# Recognizing a charged and nonpolar surface on YgiN

The target site on quinol monooxygenase YgiN from Pseudonocardia endophytica is largely helical, and it sets nonpolar side chains among arginines and carboxylates. An antibody Fv must cover the former while compensating the latter for any water it displaces. All structures and binding effects described here were computed, not measured.

Target sequence: MVARYRTAPADADDVARLLVDYAPQVRDEPGCVSFVAARSPDDPASFVLLEHYRDQSAFDQHVNSEHYAAVARDKIRPLLTERAVEFYDTVE

Starting Fv: VH: QVQLQESGPGLVKPSQTLSLTCTVSAYSITGGGTWNWIRQHPGKGLEWIGYILSSGRIIYNPSLKSRVTISRDTSKNQFSLKLSSVTAADTAVYYCARNGKKGSDSSWGQGTTLTVSS VL: DIQMTQSPSSLSASVGDRVTITCRASQNILNDLAWYQQKPGKVPKPLIYSASNLQSGVPSRFSGSGSGTDFTLTISSLQPEDVATYFCHQLGSRYWTFGAGTKLELK

The two are predicted to dock like this:
Amino acid sequence: MVARYRTAPADADDVARLLVDYAPQVRDEPGCVSFVAARSPDDPASFVLLEHYRDQSAFDQHVNSEHYAAVARDKIRPLLTERAVEFYDTVE
Amino acid sequence: QVQLQESGPGLVKPSQTLSLTCTVSAYSITGGGTWNWIRQHPGKGLEWIGYILSSGRIIYNPSLKSRVTISRDTSKNQFSLKLSSVTAADTAVYYCARNGKKGSDSSWGQGTTLTVSS
Amino acid sequence: DIQMTQSPSSLSASVGDRVTITCRASQNILNDLAWYQQKPGKVPKPLIYSASNLQSGVPSRFSGSGSGTDFTLTISSLQPEDVATYFCHQLGSRYWTFGAGTKLELK
């Protein structure tokens, strides 16, 4: 999954800190293969998240997790002016 | 169990400002989740007005943003709604509600009816 | 803004019938969807959170399914007390929206 975030400029540092707190919790999920959150060097209010889960069941467990609700939904999402998600299958 | 109760005037005249207060008991409004104002027009669906986060950050429905102010008083464990320049279109039942960290802690007040009448 | 299209707007069913109500989001909201029941003259009551999880005290005949853009509320065997209006609620963005509602009546 690829997630793209945009914030107001004043909120960008807060979202970066929340992603630093959030990323280890996602990586600890048994079904998470990788999770990388990156911030654009040219637009500090723009972020991309590269998320890889083993299968649909692993992704379902991710979105039902306590940390998804407590951090991603309840702390990060209110600060996002834009949020888009796209799904891909790995070519390998 | 968290309990929420709305209070307000019931009747306002066009162009006035509506003030509503939600009193929260059995849980601190700084303790987590979102604290919401939602309204329902007669015989119609639900419209989200805005929420205040436990941190004090406020998010408004863009369609109402120019007329709405949400605030809180942590010492009284209350949060409030002001809606300016009301018209007959603002006649509705107004609810306050909490959405908890996982959504499993969703709680609603009983609602208070606002009528805008000349 | 995320638009929610709820269907049908109304339906009639008999006791014991299987009832399905659908909501479609204008963009992917993962599982960030809730269902509410509102009986006449009452406050909306939470039924389902995170697309498929029953709220405490909700009868097991209620279930939610779906993710992404397409969501379904199912009542496996309709009871007389299930006469209500049902709403979906999206939490996929910082701006929340509700479906227009489905009025469920007994035949």

Numbering is sequential along each chain. Antibody residues are marked heavy or light, and all others belong to the target. Each mutant was built on and compared with the baseline, the best design up to that point.

## 1. Heavy Y51W / light L30I

This double mutant was predicted to bind far worse than the starting Fv. Heavy Tyr51 in CDR-H2 had rested on Pro78, and light Leu30 in CDR-L1 on a hydrophobic patch of Phe59, Val63, Tyr68, Val85 and Phe87. No reliable pose emerged, and the effects of the larger ring and the shifted branch could not be separated.

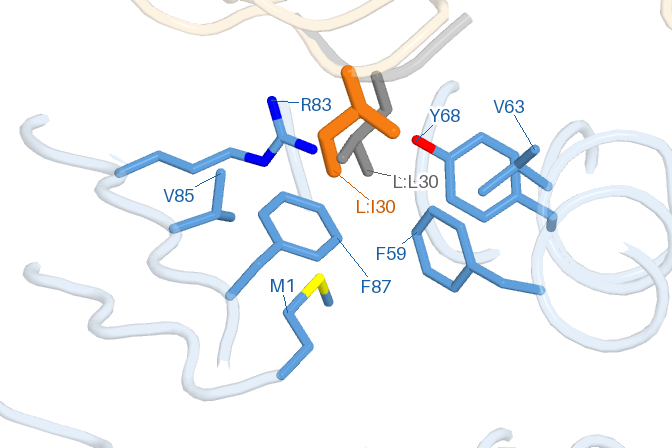
Light L30I, with the old side chain gray, the new one orange, and target residues including Phe59, Val85 and Phe87 blue. Only one of the repeated predictions is pictured each time, with dashes for its possible hydrogen bonds; a bond that most other predictions lack is treated as absent in the text.

## 2. Heavy I59L

With heavy I59L in CDR-H2, the modelled interaction got weaker. Both isomers touched Pro78, but heavy Tyr51 left that proline and heavy Lys101 lost its backbone hydrogen bond to Arg73. New CDR-L1 contacts apparently did not compensate.

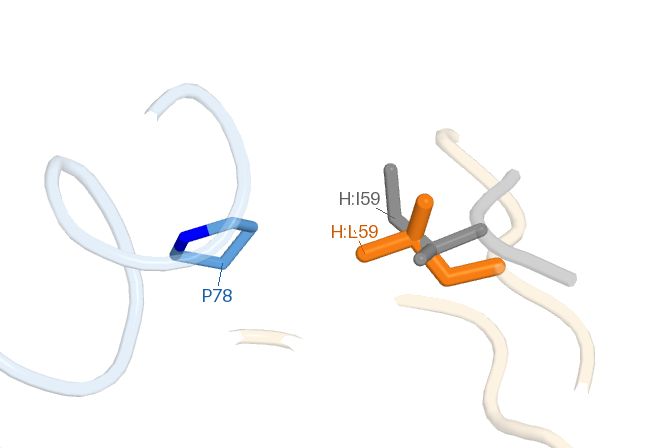
Heavy I59L beside target Pro78.

## 3. Light D32G

Light D32G in CDR-L1 underperformed severely in silico. The aspartate had formed a hydrogen bond with Tyr68 and a salt bridge with Arg77. Glycine has no side chain to do either, which probably explains why the mutant could not be placed with confidence.

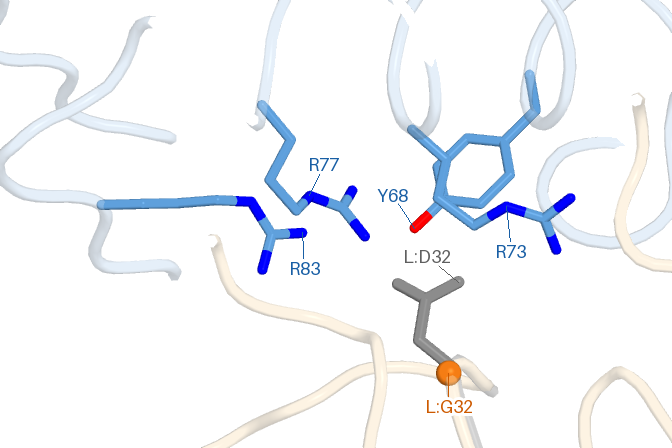
Light D32G laid onto the baseline pose, with target Tyr68, Arg77 and Arg83.

## 4. Heavy Y51S/I59M

Combining heavy Y51S/I59M gave much weaker predicted binding and an uncertain pose. Both original side chains had lain against Pro78. A small hydroxyl and a flexible thioether may have covered its nonpolar ring poorly, although neither was tested alone.

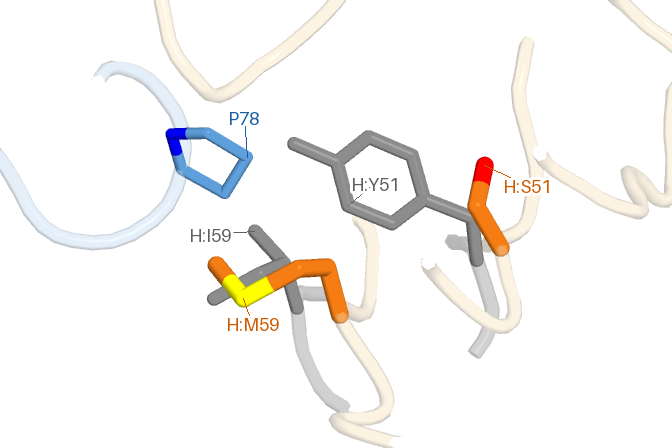
Heavy Y51S/I59M near target Pro78.

## 5. Heavy L53V / light N31L

This mutant was predicted to bind more tightly, and it became the baseline. In CDR-L1, light Asn31 had touched Val63 and hydrogen-bonded to its backbone. Leucine gave up that bond but spread across Phe59, Asp60 and Val63, plausibly a better match for this mostly nonpolar stretch of helix.

In CDR-H2, heavy Val53 met Asp74, where leucine had met Pro78. Hydrogen bonds also appeared from the heavy Asn99 backbone to Arg73 and from light Asn28 to the Val85 backbone, while heavy Tyr51 eased away from Pro78. Neither mutation could be credited separately.

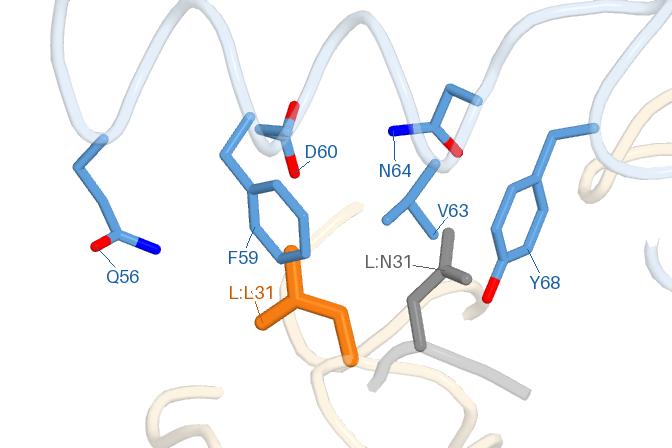
Light N31L with target Phe59, Asp60 and Val63.

## 6. Heavy Y51W

On its own, heavy Y51W was predicted to bind worse than the new baseline. Tryptophan settled against Pro78, which tyrosine had only grazed, but heavy Val53 lost Asp74 and the new hydrogen bonds of heavy Asn99 and light Asn28 disappeared. The larger ring seemed to gain its contact at the expense of the wider fit.

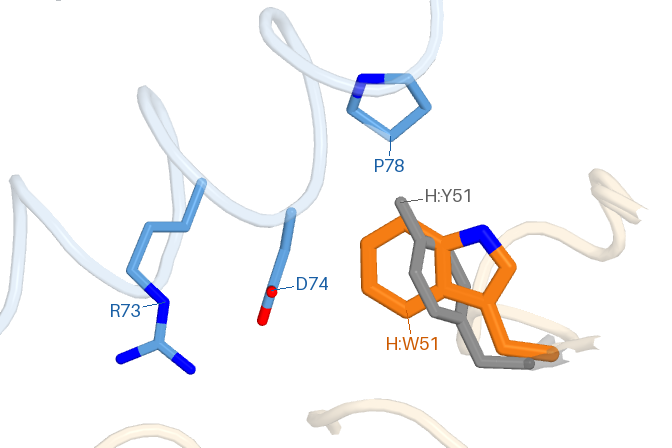
Heavy Y51W with target Arg73, Asp74 and Pro78.

## 7. Heavy V53Y

Heavy V53Y made the modelled interaction far weaker. Valine had fitted against Asp74, and a phenol ring may have been too large for that space, though there was no dependable pose to confirm it.

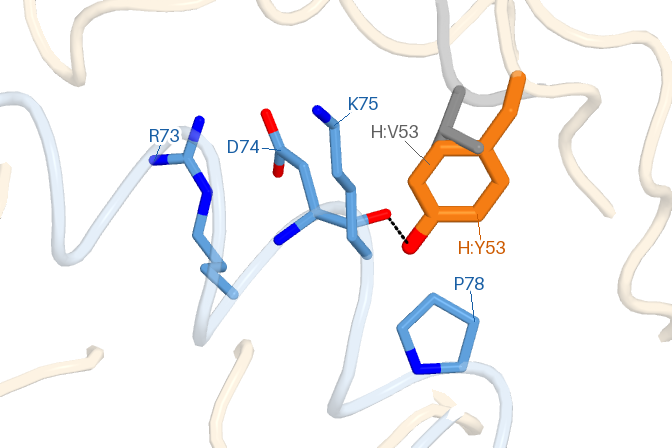
Heavy V53Y near target Asp74, Lys75 and Pro78.

## 8. Light S93N/R94S

The CDR-L3 pair S93N/R94S underperformed by a wide margin in silico. Light residue 93 only brushed Arg77 in either form. Light Ser94 hydrogen-bonded to the Leu80 backbone but lacked the arginine's contact with Pro78 and Thr81, and light Asp32 lost the salt bridge to Arg83 that it made in this baseline. One hydrogen bond was probably a poor exchange for these.

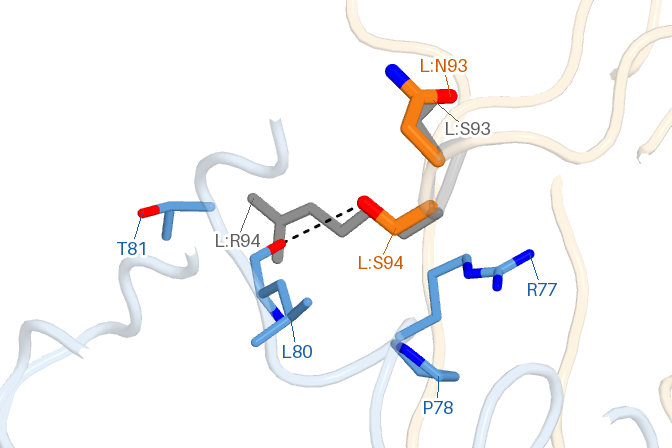
Light S93N/R94S with target Arg77, Pro78, Leu80 and Thr81.

## 9. Light D32N/Y49H

Light D32N/Y49H was predicted to bind far more weakly, with no trustworthy pose. Light Tyr49, in the framework, had scarcely reached Asn64, whereas light Asp32 had engaged Tyr68, Arg77 and Arg83. Loss of the charge between two arginines was the likelier cause, but the pairing left this unproven.

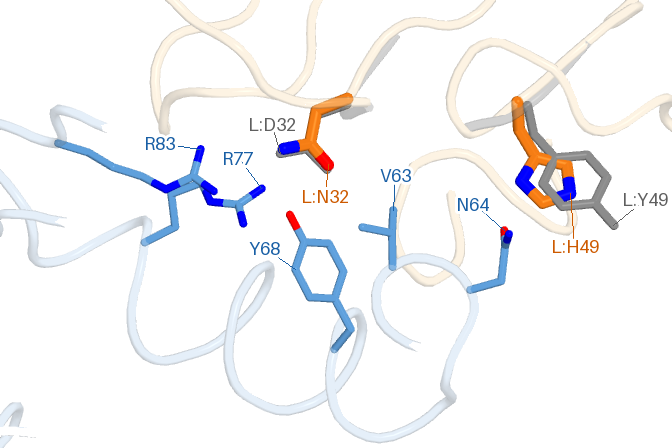
Light D32N/Y49H laid onto the baseline pose, with target Asn64, Tyr68, Arg77 and Arg83.

## 10. Light R94Y

Predicted binding was much worse with light R94Y, and the pose was unresolved. Arginine had lain along Pro78 and Thr81. Its long, flexible chain may have followed a contour that a rigid ring could not.

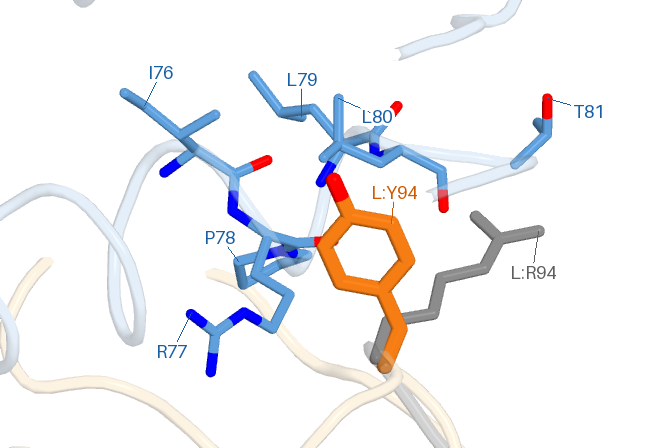
Light R94Y laid onto the baseline pose, with target Pro78, Leu80 and Thr81.

## 11. Light G92D

The modelled interaction weakened sharply with light G92D in CDR-L3. The glycine backbone had hydrogen-bonded to Arg83. Although a carboxylate might seem suited to an arginine, no convincing complex resulted, suggesting that the position needed glycine's small size or backbone freedom.

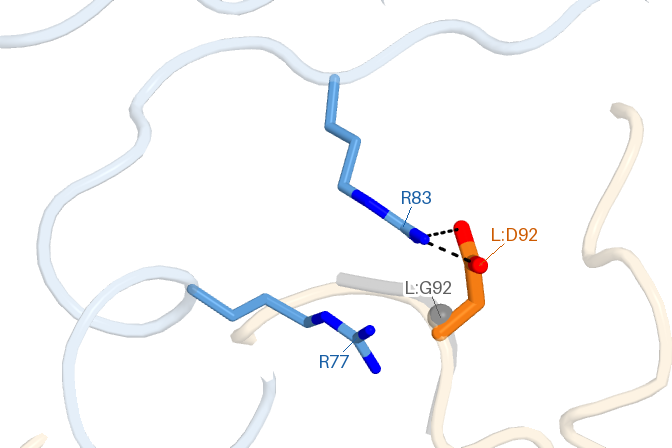
Light G92D near target Arg77 and Arg83.

## 12. Heavy G33K

Heavy G33K in CDR-H1 was predicted to bind far worse. Glycine had skimmed Arg73 and Asp74, but lysine found no lasting partner. Heavy Tyr51 regained Pro78, while heavy Val53, heavy Asn99 and light Asn28 lost contacts. Added bulk and positive charge near Arg73 may have shifted the interface.

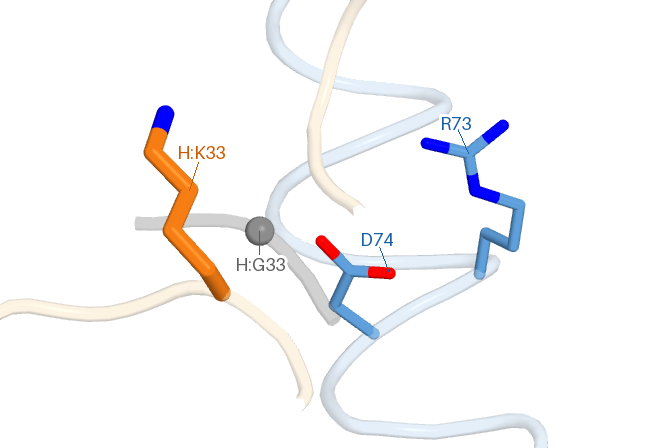
Heavy G33K beside target Arg73 and Asp74.

## 13. Light L30Q/D32Q

Light L30Q/D32Q greatly underperformed in silico and left the binding mode uncertain. Light Leu30 had covered Met1, Phe59, Val85 and Phe87, and light Asp32 had paired with Arg77 and Arg83. Neutral, polar amides presumably suited neither setting, though their separate costs were unknown.

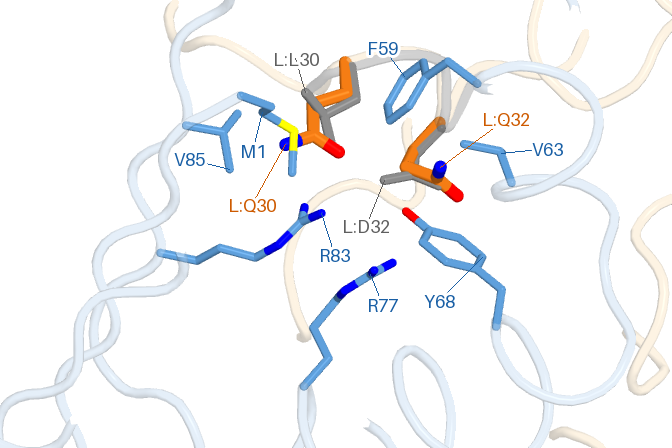
Light L30Q/D32Q laid onto the baseline pose, with target Phe59, Arg77, Arg83 and Val85.

## 14. Light S50I

Light S50I in CDR-L2 left predicted binding essentially unchanged and was not kept. A hydrogen bond to Asn64 gave way to packing against Val63 and Asn64, while light Trp96 lost contact with Arg73. Gains and losses appeared to cancel.

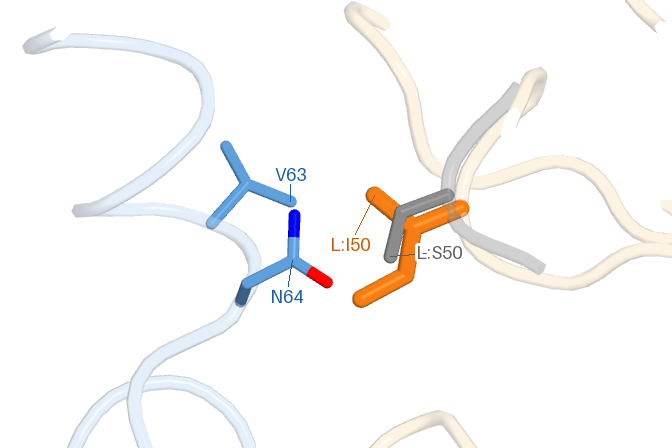
Light S50I with target Val63 and Asn64.

## 15. Heavy G100K / light Y49F

This pair was predicted to bind more weakly. In CDR-H3, heavy Lys100 kept glycine's backbone hydrogen bond to Arg73, but heavy Asn99 and light Trp96 lost that arginine, and heavy Val53 lost Asp74. Light Phe49 lacked even the tyrosine's faint contact with Asn64. Disturbance around Arg73 was a plausible cause, although neither mutation was isolated.

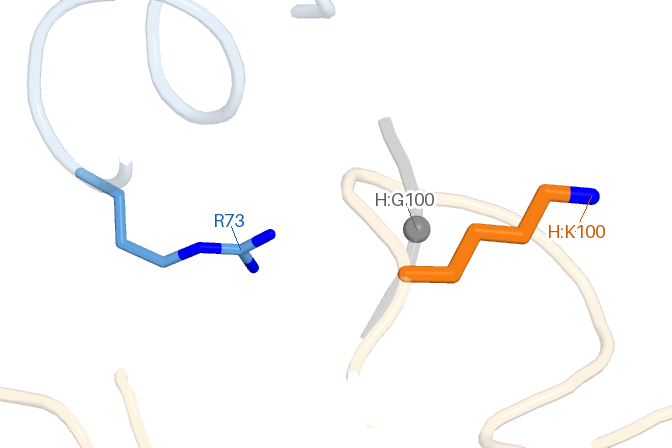
Heavy G100K beside target Arg73.

## 16. Heavy K101L

Heavy K101L in CDR-H3 outperformed the baseline in silico and was carried forward. Lysine had made only glancing contact with Ser65, Glu66 and Ala69, whereas leucine lay against Glu66, Ala69 and Ala70. The two alanines offer a shallow nonpolar surface, which probably suited leucine better than a charged chain. Light Tyr49 also closed onto Asn64, although heavy Arg57 lost its salt bridge to Asp11.

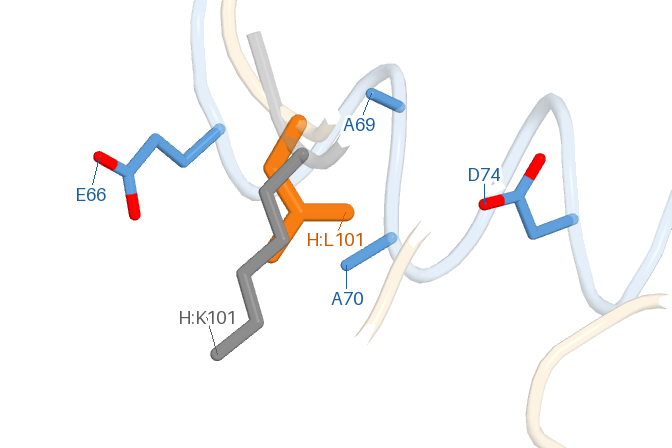
Heavy K101L with target Glu66, Ala69 and Ala70.

## 17. Light L31V

With light L31V, the modelled interaction became much weaker. Valine retained Val63 but no longer reached Phe59 or Asp60, and light Trp96 lost Arg73. Nonpolar character alone seemed insufficient without leucine's length.

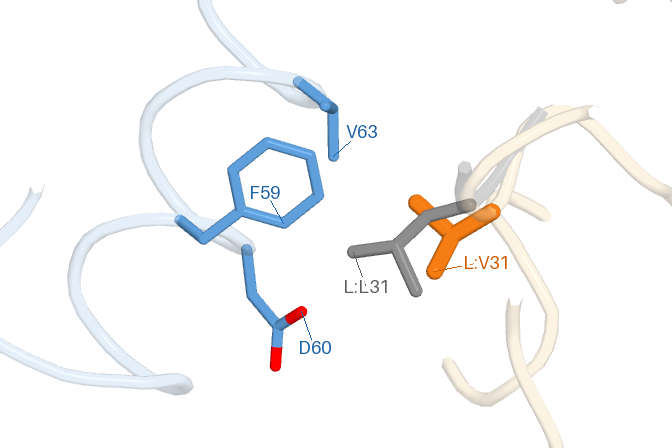
Light L31V with target Phe59, Asp60 and Val63.

## The resulting design and what the site favored

The best design was mutant 16, carrying heavy L53V/K101L and light N31L. It had a confidently modelled interface and was predicted to bind far better than the starting Fv.

Final Fv: VH: QVQLQESGPGLVKPSQTLSLTCTVSAYSITGGGTWNWIRQHPGKGLEWIGYIVSSGRIIYNPSLKSRVTISRDTSKNQFSLKLSSVTAADTAVYYCARNGLKGSDSSWGQGTTLTVSS VL: DIQMTQSPSSLSASVGDRVTITCRASQNILLDLAWYQQKPGKVPKPLIYSASNLQSGVPSRFSGSGSGTDFTLTISSLQPEDVATYFCHQLGSRYWTFGAGTKLELK

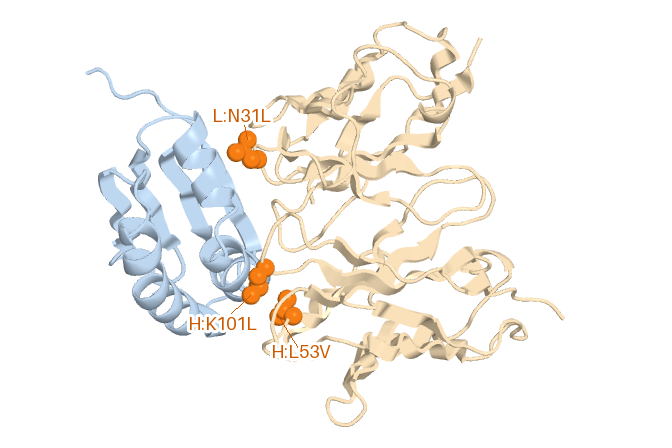
The final complex, with the target pale blue, the binder pale orange, and the side chains of heavy L53V/K101L and light N31L as orange spheres.

The predictions favored aliphatic side chains with enough reach on two surfaces: light Leu30 and light Leu31 over the patch around Phe59, and heavy Leu101 over Ala69 and Ala70. They also favored a carboxylate at light 32, facing Tyr68, Arg77 and Arg83. Backbone hydrogen bonds further engaged the target's arginines, from heavy Asn99 and heavy Gly100 to Arg73, light Leu91 to Arg77, and light Gly92 to Arg83. Heavy Ile59 and the long light Arg94 were preferred at Pro78, with a compact heavy Val53 beside Asp74.

The predictions disfavored larger rings at heavy 51 and 53, a shorter side chain at light 31, and every mutant that removed the charge of light Asp32 or replaced light Arg94. Mutants that put charged side chains on heavy Gly33, heavy Gly100 or light Gly92 also underperformed in silico, even where an opposite charge lay nearby.